Designing a minibinder against a YwpF-like protein

The starting design is a helical minibinder of 89 residues that rests against the strands of a YwpF-like protein from Sinobaca. All structures and effects on binding described here are computed predictions, not laboratory measurements.

Target: MKTFRLVSFQCLEQEDGEIVHLPIPLKEGLIINREEKDGSWLINAVVDRDQETWFIHSRDQENPLVIEVIITDPRNEPAIMTGTVMDQSDLSEGISLLIKAKMAGGQEDVSQMILEDLAKEGYTGTEMIEEFQVRKKNSRIRSAKMAQRIFESFGSTN

Starting design: SDVVEEIIRIVEENMDSINNPEDLEELKRRVKEIMREDGSDNYSDYLKIIMFLKVAVFMMGEGSSKEMINELLRHALEEVKELEEEEER

The binder's helix 3 supplies most of the interface. Near one end, its L47 and M51 lie against target E28 and V46, and its K48 forms a salt bridge with E28. Further along, binder F52, V55, F58 and M59 cover a hydrophobic patch made of target L30, I32, L42, M86 and L98. Binder K54 pairs with target D87, and binder E62 with target R34 and K100. From helix 4, E71, L72 and H75 meet the start of the target chain at M1 and T3.

Each round makes changes to the parent, meaning the best design so far, and is judged against it.

Round 1. Problem: Does the L47→N variant show enhanced predicted affinity over the parent? Solution: No, diminished. Binder L47, in helix 3, rests against target E28, V46 and E93. Asparagine leaves E28 and V46, touching L91 and hydrogen-bonding to E93 instead, while binder D45 ends up near the like-charged target E28. New hydrogen bonds probably fail to repay the lost nonpolar cover and this repulsion. The parent stays.

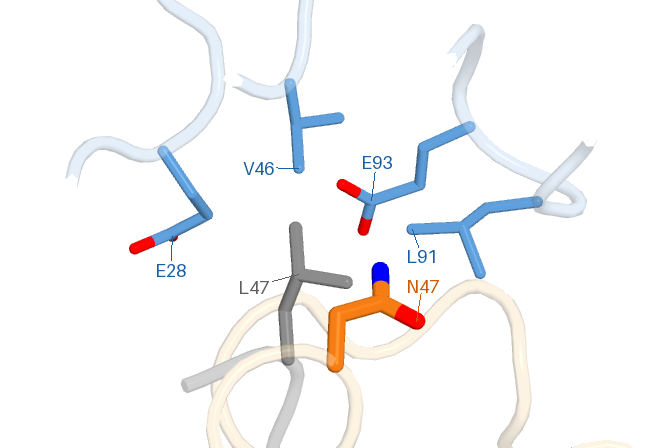
L47→N with target E28, V46, L91 and E93, showing the old side chain in gray, the new one in orange and target residues in blue. In every panel, a dashed line is a polar contact in that particular model; the text follows the consensus of the predictions, so the two can differ.

Round 2. Problem: Is M59→F + M68→D predicted to be harmful or helpful? Solution: Harmful, apparently. At binder position 59, in helix 3, phenylalanine keeps methionine's contacts with target M1 and L42 and adds R34. In helix 4, binder M68 lies against target E36, whereas aspartate only grazes M1. A short acid may be a poor fit near that glutamate, but either change could be responsible. Neither is kept.

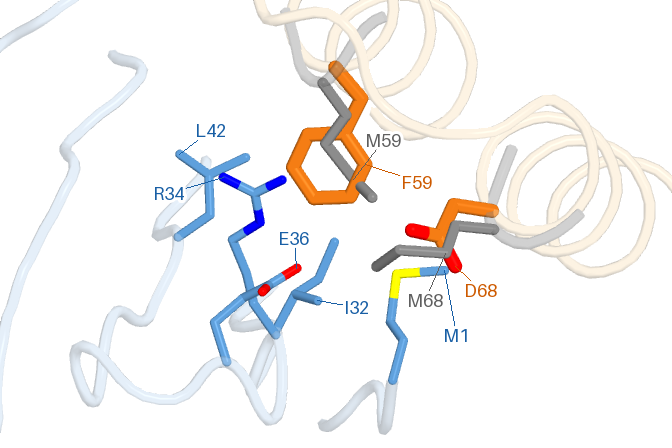
M59→F + M68→D with target M1, I32, R34, E36 and L42.

Round 3. Problem: Is predicted binding impaired by V55→F + F58→L? Solution: Yes, impaired. Binder V55 touches target I32, and phenylalanine there extends to L30, L42, I43, N44 and L98 as well. Leucine at 58 retains target L42, M86 and L98, but binder H75 loses its hold on target T3. The larger ring at 55 may prop the binder away from that edge, or leucine may fill its site less well. More contacts need not mean a better fit, and the parent stands.

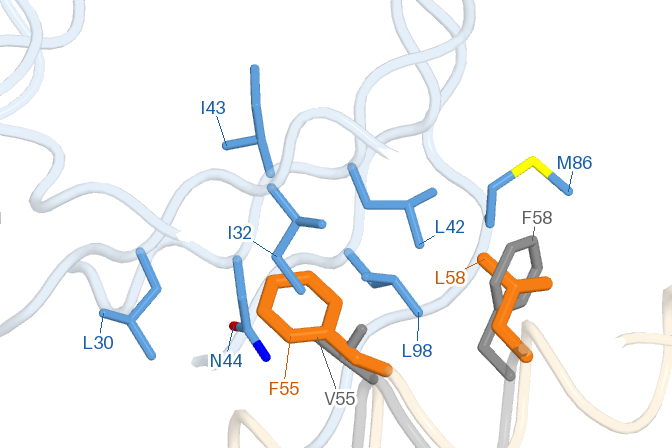
V55→F + F58→L with target L30, I32, L42, M86 and L98.

Round 4. Problem: Does K54→H + F58→W give this binder better predicted affinity than the parent has? Solution: Yes, better affinity. Binder K54 has a salt bridge to target D87 and a hydrogen bond to S89. Histidine hydrogen-bonds to D87 and S96 and nestles against Q88 and S89. Tryptophan at 58 keeps target L42, M86 and L98 while reaching D87. Helix 2 also joins in, with binder K28 bonding to target S89 and binder K32 to the backbone of target D90. A polar ring on polar residues, beside a broad ring on hydrophobic ones, plausibly outweighs the loss of binder E62's salt bridges and binder M59's contact with target M1. The credit cannot be divided, and both changes enter the new parent.

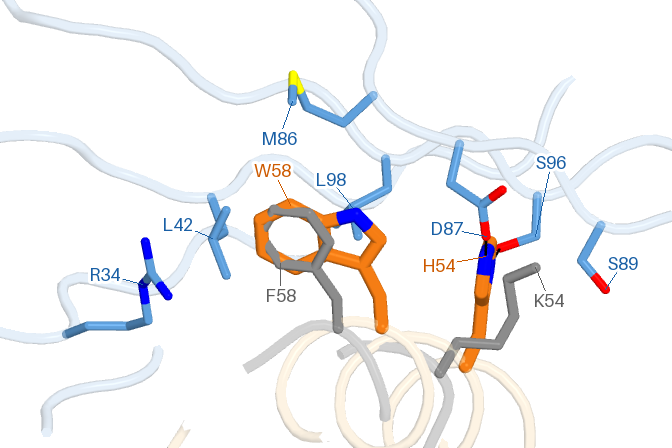
K54→H + F58→W with target L42, M86, D87, S89, S96 and L98.

Round 5. Problem: Does the K48→E + L72→K variant show enhanced predicted affinity over the parent? Solution: No, greatly diminished. The variant cannot be placed reliably on the target, so its contacts are unknown. In the parent, binder K48 pairs with target E28 and binder L72 lies against target M1. Glutamate would set acid against acid, and lysine would put a charge on a nonpolar contact. Either could be damaging, and both are dropped.

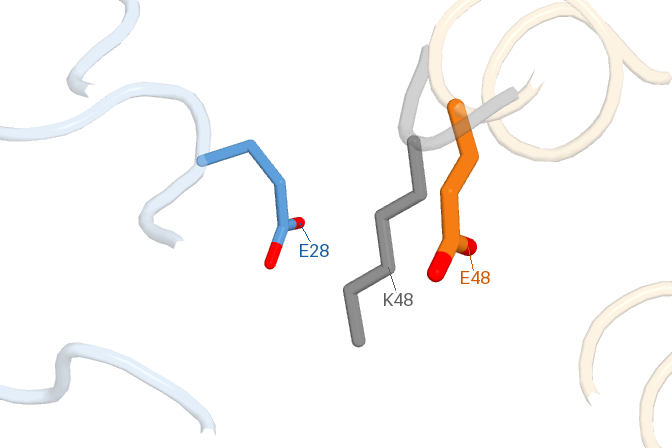
K48→E beside target E28, with the variant laid onto the parent's pose.

Round 6. Problem: Is K48→Y + M68→W predicted to be harmful or helpful? Solution: Neither, apparently. Tyrosine at 48 gives up the salt bridge but lies against target E28 and R5. Tryptophan at 68 keeps target M1 and loses R34, which binder M68 touches in this parent. The salt bridge therefore looks replaceable, perhaps by the ring's wider contact, although the changes could be offsetting each other. The parent is unchanged.

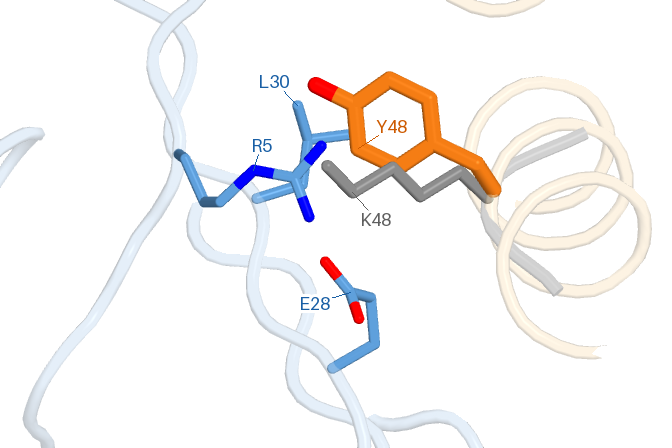
K48→Y with target R5, E28 and L30.

Round 7. Problem: Is predicted binding impaired by R30→E + K48→R? Solution: No, it's preserved. Binder position 30, in helix 2, has no lasting target contact with either side chain. Arginine at 48 maintains the salt bridge to target E28 but comes close to the positive target R5, which may cancel any benefit. With no clear gain, the parent remains.

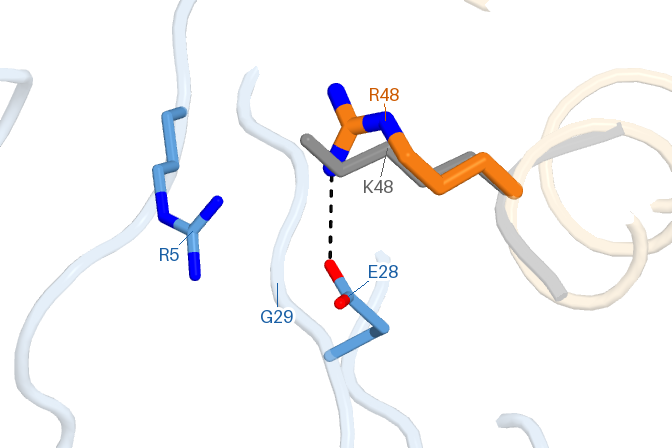
K48→R with target R5, E28 and G29.

Round 8. Problem: Does K32→R + H54→S give this binder better predicted affinity than the parent has? Solution: No, far poorer affinity. No trustworthy placement emerges. In the parent, binder K32 bonds to the backbone of target D90, and binder H54 bridges target D87 and S96. Serine is probably too short to span that gap, though the bulkier arginine at 32 may share the blame. Both changes are discarded.

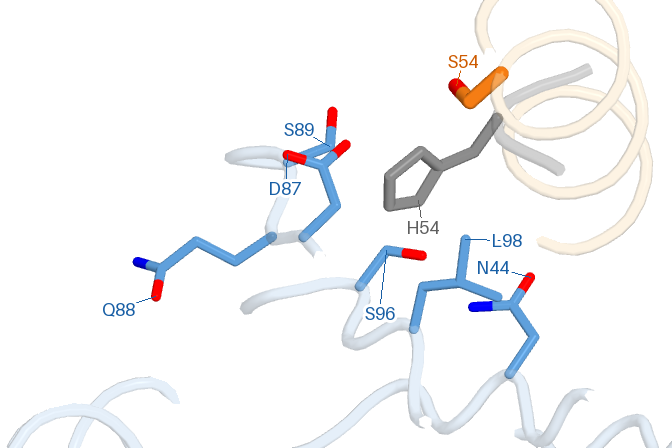
H54→S with target N44, D87, Q88, S89, S96 and L98, the variant laid onto the parent's pose.

Round 9. Problem: Does the E71→D + L72→E variant show enhanced predicted affinity over the parent? Solution: No, diminished. Both binder positions lie against target M1 in the parent. The shorter aspartate no longer holds that contact, while glutamate at 72 keeps it with a charged side chain. Binder M68 also leaves M1, and binder M59 leaves target R34 and L42. Together with round 5, this suggests that M1 prefers nonpolar company at 72. The parent stays.

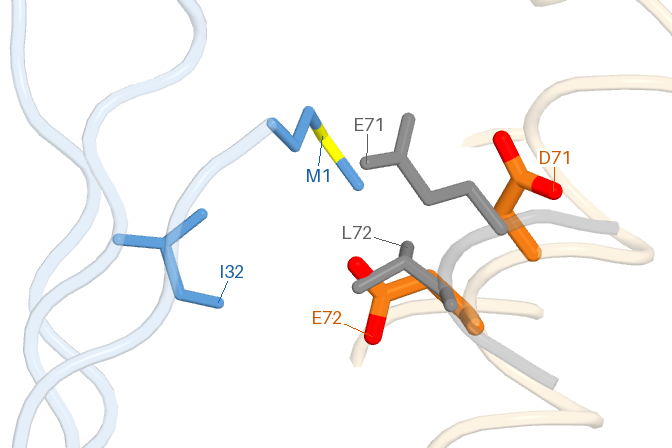
E71→D + L72→E with target M1 and I32.

Round 10. Problem: Is F52→I + W58→V predicted to be harmful or helpful? Solution: Harmful, apparently. Binder F52 covers target T3 and L30, whereas isoleucine merely brushes L30 and N44. Valine at 58 keeps target M86, D87 and L98 but falls short of L42. Binder E62 regains its salt bridge to target R34, yet replacing both rings likely leaves the hydrophobic patch underfilled. Neither change is carried forward.

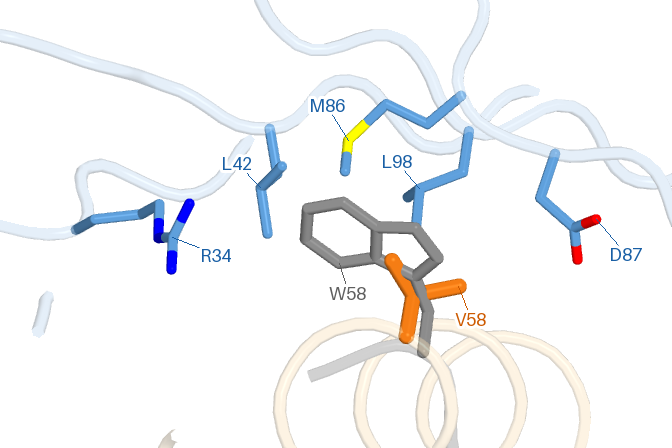
W58→V with target R34, L42, M86, D87 and L98.

Round 11. Problem: Is predicted binding impaired by V11→I? Solution: Not at all; it's enhanced. Binder position 11, in helix 1, makes no steady contact with the target before or after. Elsewhere, binder H54 gains target L98 and binder M68 loses its firm contact with target M1. These shifts do not explain the result, and better packing within the binder is only a guess. I11 joins the parent.

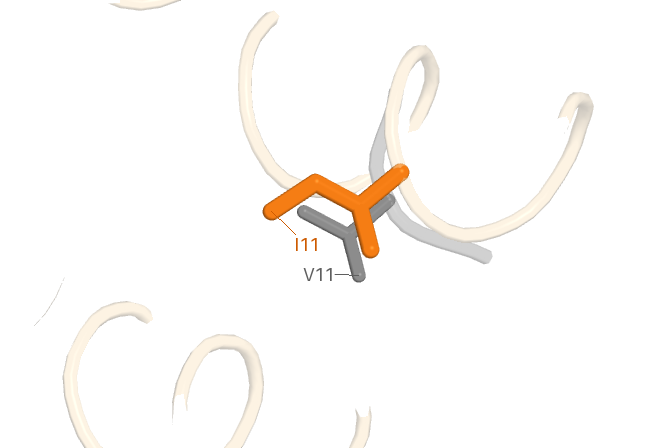
V11→I, with no target residue close enough to be drawn.

Round 12. Problem: Does F52→V + M68→R give this binder better predicted affinity than the parent has? Solution: No, poorer affinity. Valine at 52 only skims target L30, which phenylalanine covers, and binder M51 loses L30 too. Arginine at 68 turns methionine's faint contacts into firm ones, lying against target M1, bonding to the R34 backbone and forming a salt bridge with E36. Since round 10 also shrinks position 52, the missing ring is the likelier cause, though it is not tested alone. The parent holds.

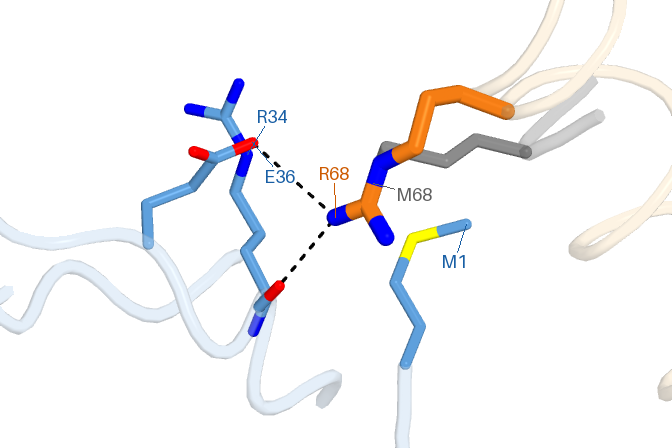
M68→R with target M1, R34 and E36.

Round 13. Problem: Does the E71→Y variant show enhanced predicted affinity over the parent? Solution: No, comparable. Like glutamate, tyrosine lies against target M1, and it adds a hydrogen bond to that residue's backbone. A bond to a chain end, which is often mobile, may be worth little. Position 71 evidently does not need its charge, but the change is not adopted.

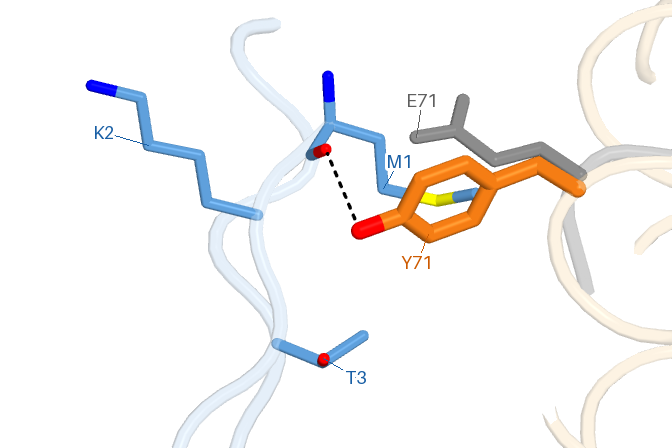
E71→Y with target M1, K2 and T3.

Round 14. Problem: Is V55→P + L72→K predicted to be harmful or helpful? Solution: Very harmful, apparently. The variant has no dependable bound arrangement. In the parent, binder V55 touches target I32 and N44, and binder L72 touches target M1. Proline lacks the backbone hydrogen a helix needs and may distort helix 3. However, L72→K also appears in the large loss of round 5, so proline cannot be singled out. The parent is retained.

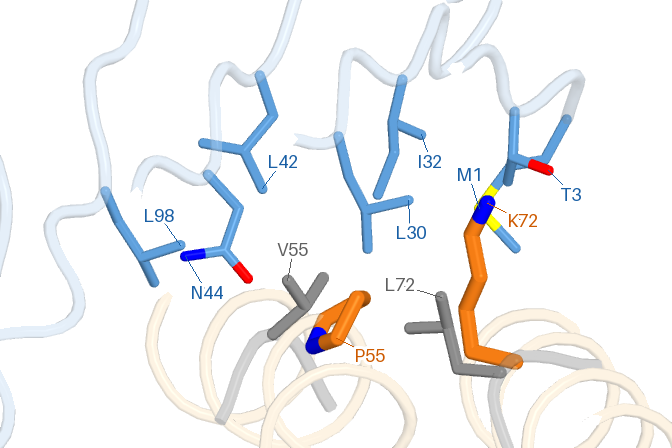
V55→P + L72→K with target M1, T3, L30, I32 and N44, the variant laid onto the parent's pose.

Round 15. Problem: Is predicted binding impaired by K28→Y + M51→Q? Solution: Not at all; it's enhanced. In helix 2, tyrosine keeps lysine's hydrogen bond to target S89 and also rests against that residue. Glutamine at 51 preserves methionine's contacts with target E28, L30, N44 and V46, losing G29, and adds hydrogen bonds to the E28 backbone and to both the backbone and side chain of N44. Binder K32 gains target S89 and L91, and binder Y43 bonds to the target S92 backbone. Glutamine's amide seems to satisfy polar groups that methionine only covers, but the gain belongs to the pair. Both changes are kept.

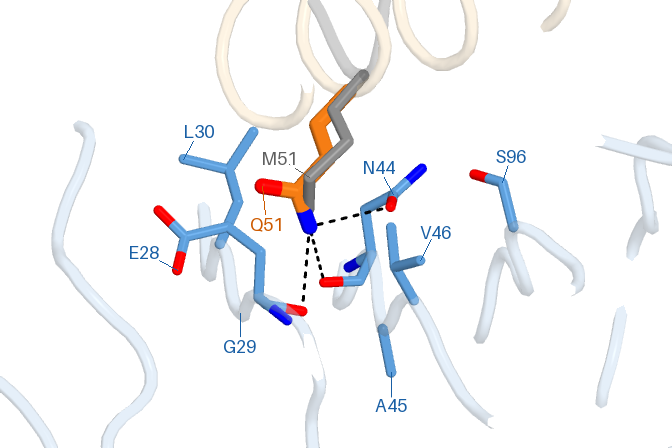
M51→Q with target E28, G29, L30, N44 and V46.

The best design overall carries V11→I + K28→Y + M51→Q + K54→H + F58→W. It is predicted to bind far better than the starting design, and its interface is modelled with confidence.

Final design: SDVVEEIIRIIEENMDSINNPEDLEELYRRVKEIMREDGSDNYSDYLKIIQFLHVAVWMMGEGSSKEMINELLRHALEEVKELEEEEER

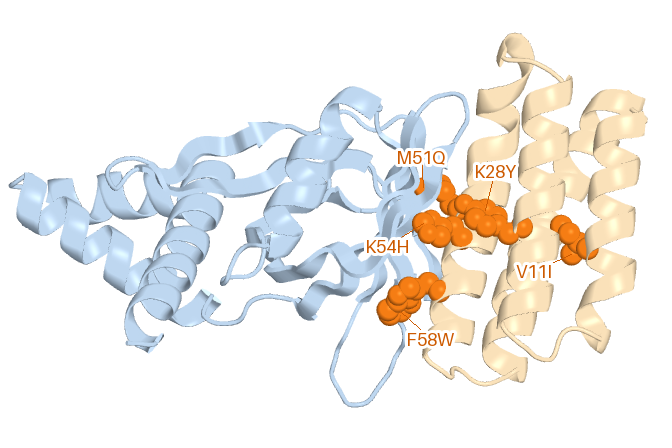
The whole final complex, with the target in pale blue, the binder in pale orange and side chains that differ from the start as orange spheres.

What does this target want from a binder? The predictions favor an interface carried by helix 3, with hydrophobic and polar side chains each in their place. The hydrophobic ones are leucine at 47 against target V46, an aromatic ring at 52 over target L30, a compact valine at 55 on target I32, and a large ring such as tryptophan at 58 across target L42, M86 and L98. The polar ones need enough reach to both touch and hydrogen-bond, as binder Q51 does with target N44 and the E28 backbone, and binder H54 with target D87 and S96.

At the edges, the predictions favor binder Y28 and K32 along target S89 to L91, and leucine at 72 against target M1. Away from the interface, they prefer isoleucine to valine at 11. Binder position 48 appears to accept lysine, arginine or tyrosine, and 71 glutamate or tyrosine.

They argue against asparagine at 47, smaller side chains at 52, 54 or 58, a bulky ring or proline at 55, an acid at 48 and either charge at 72. Apart from the one at 47, these warnings come from paired changes, so each remains an inference.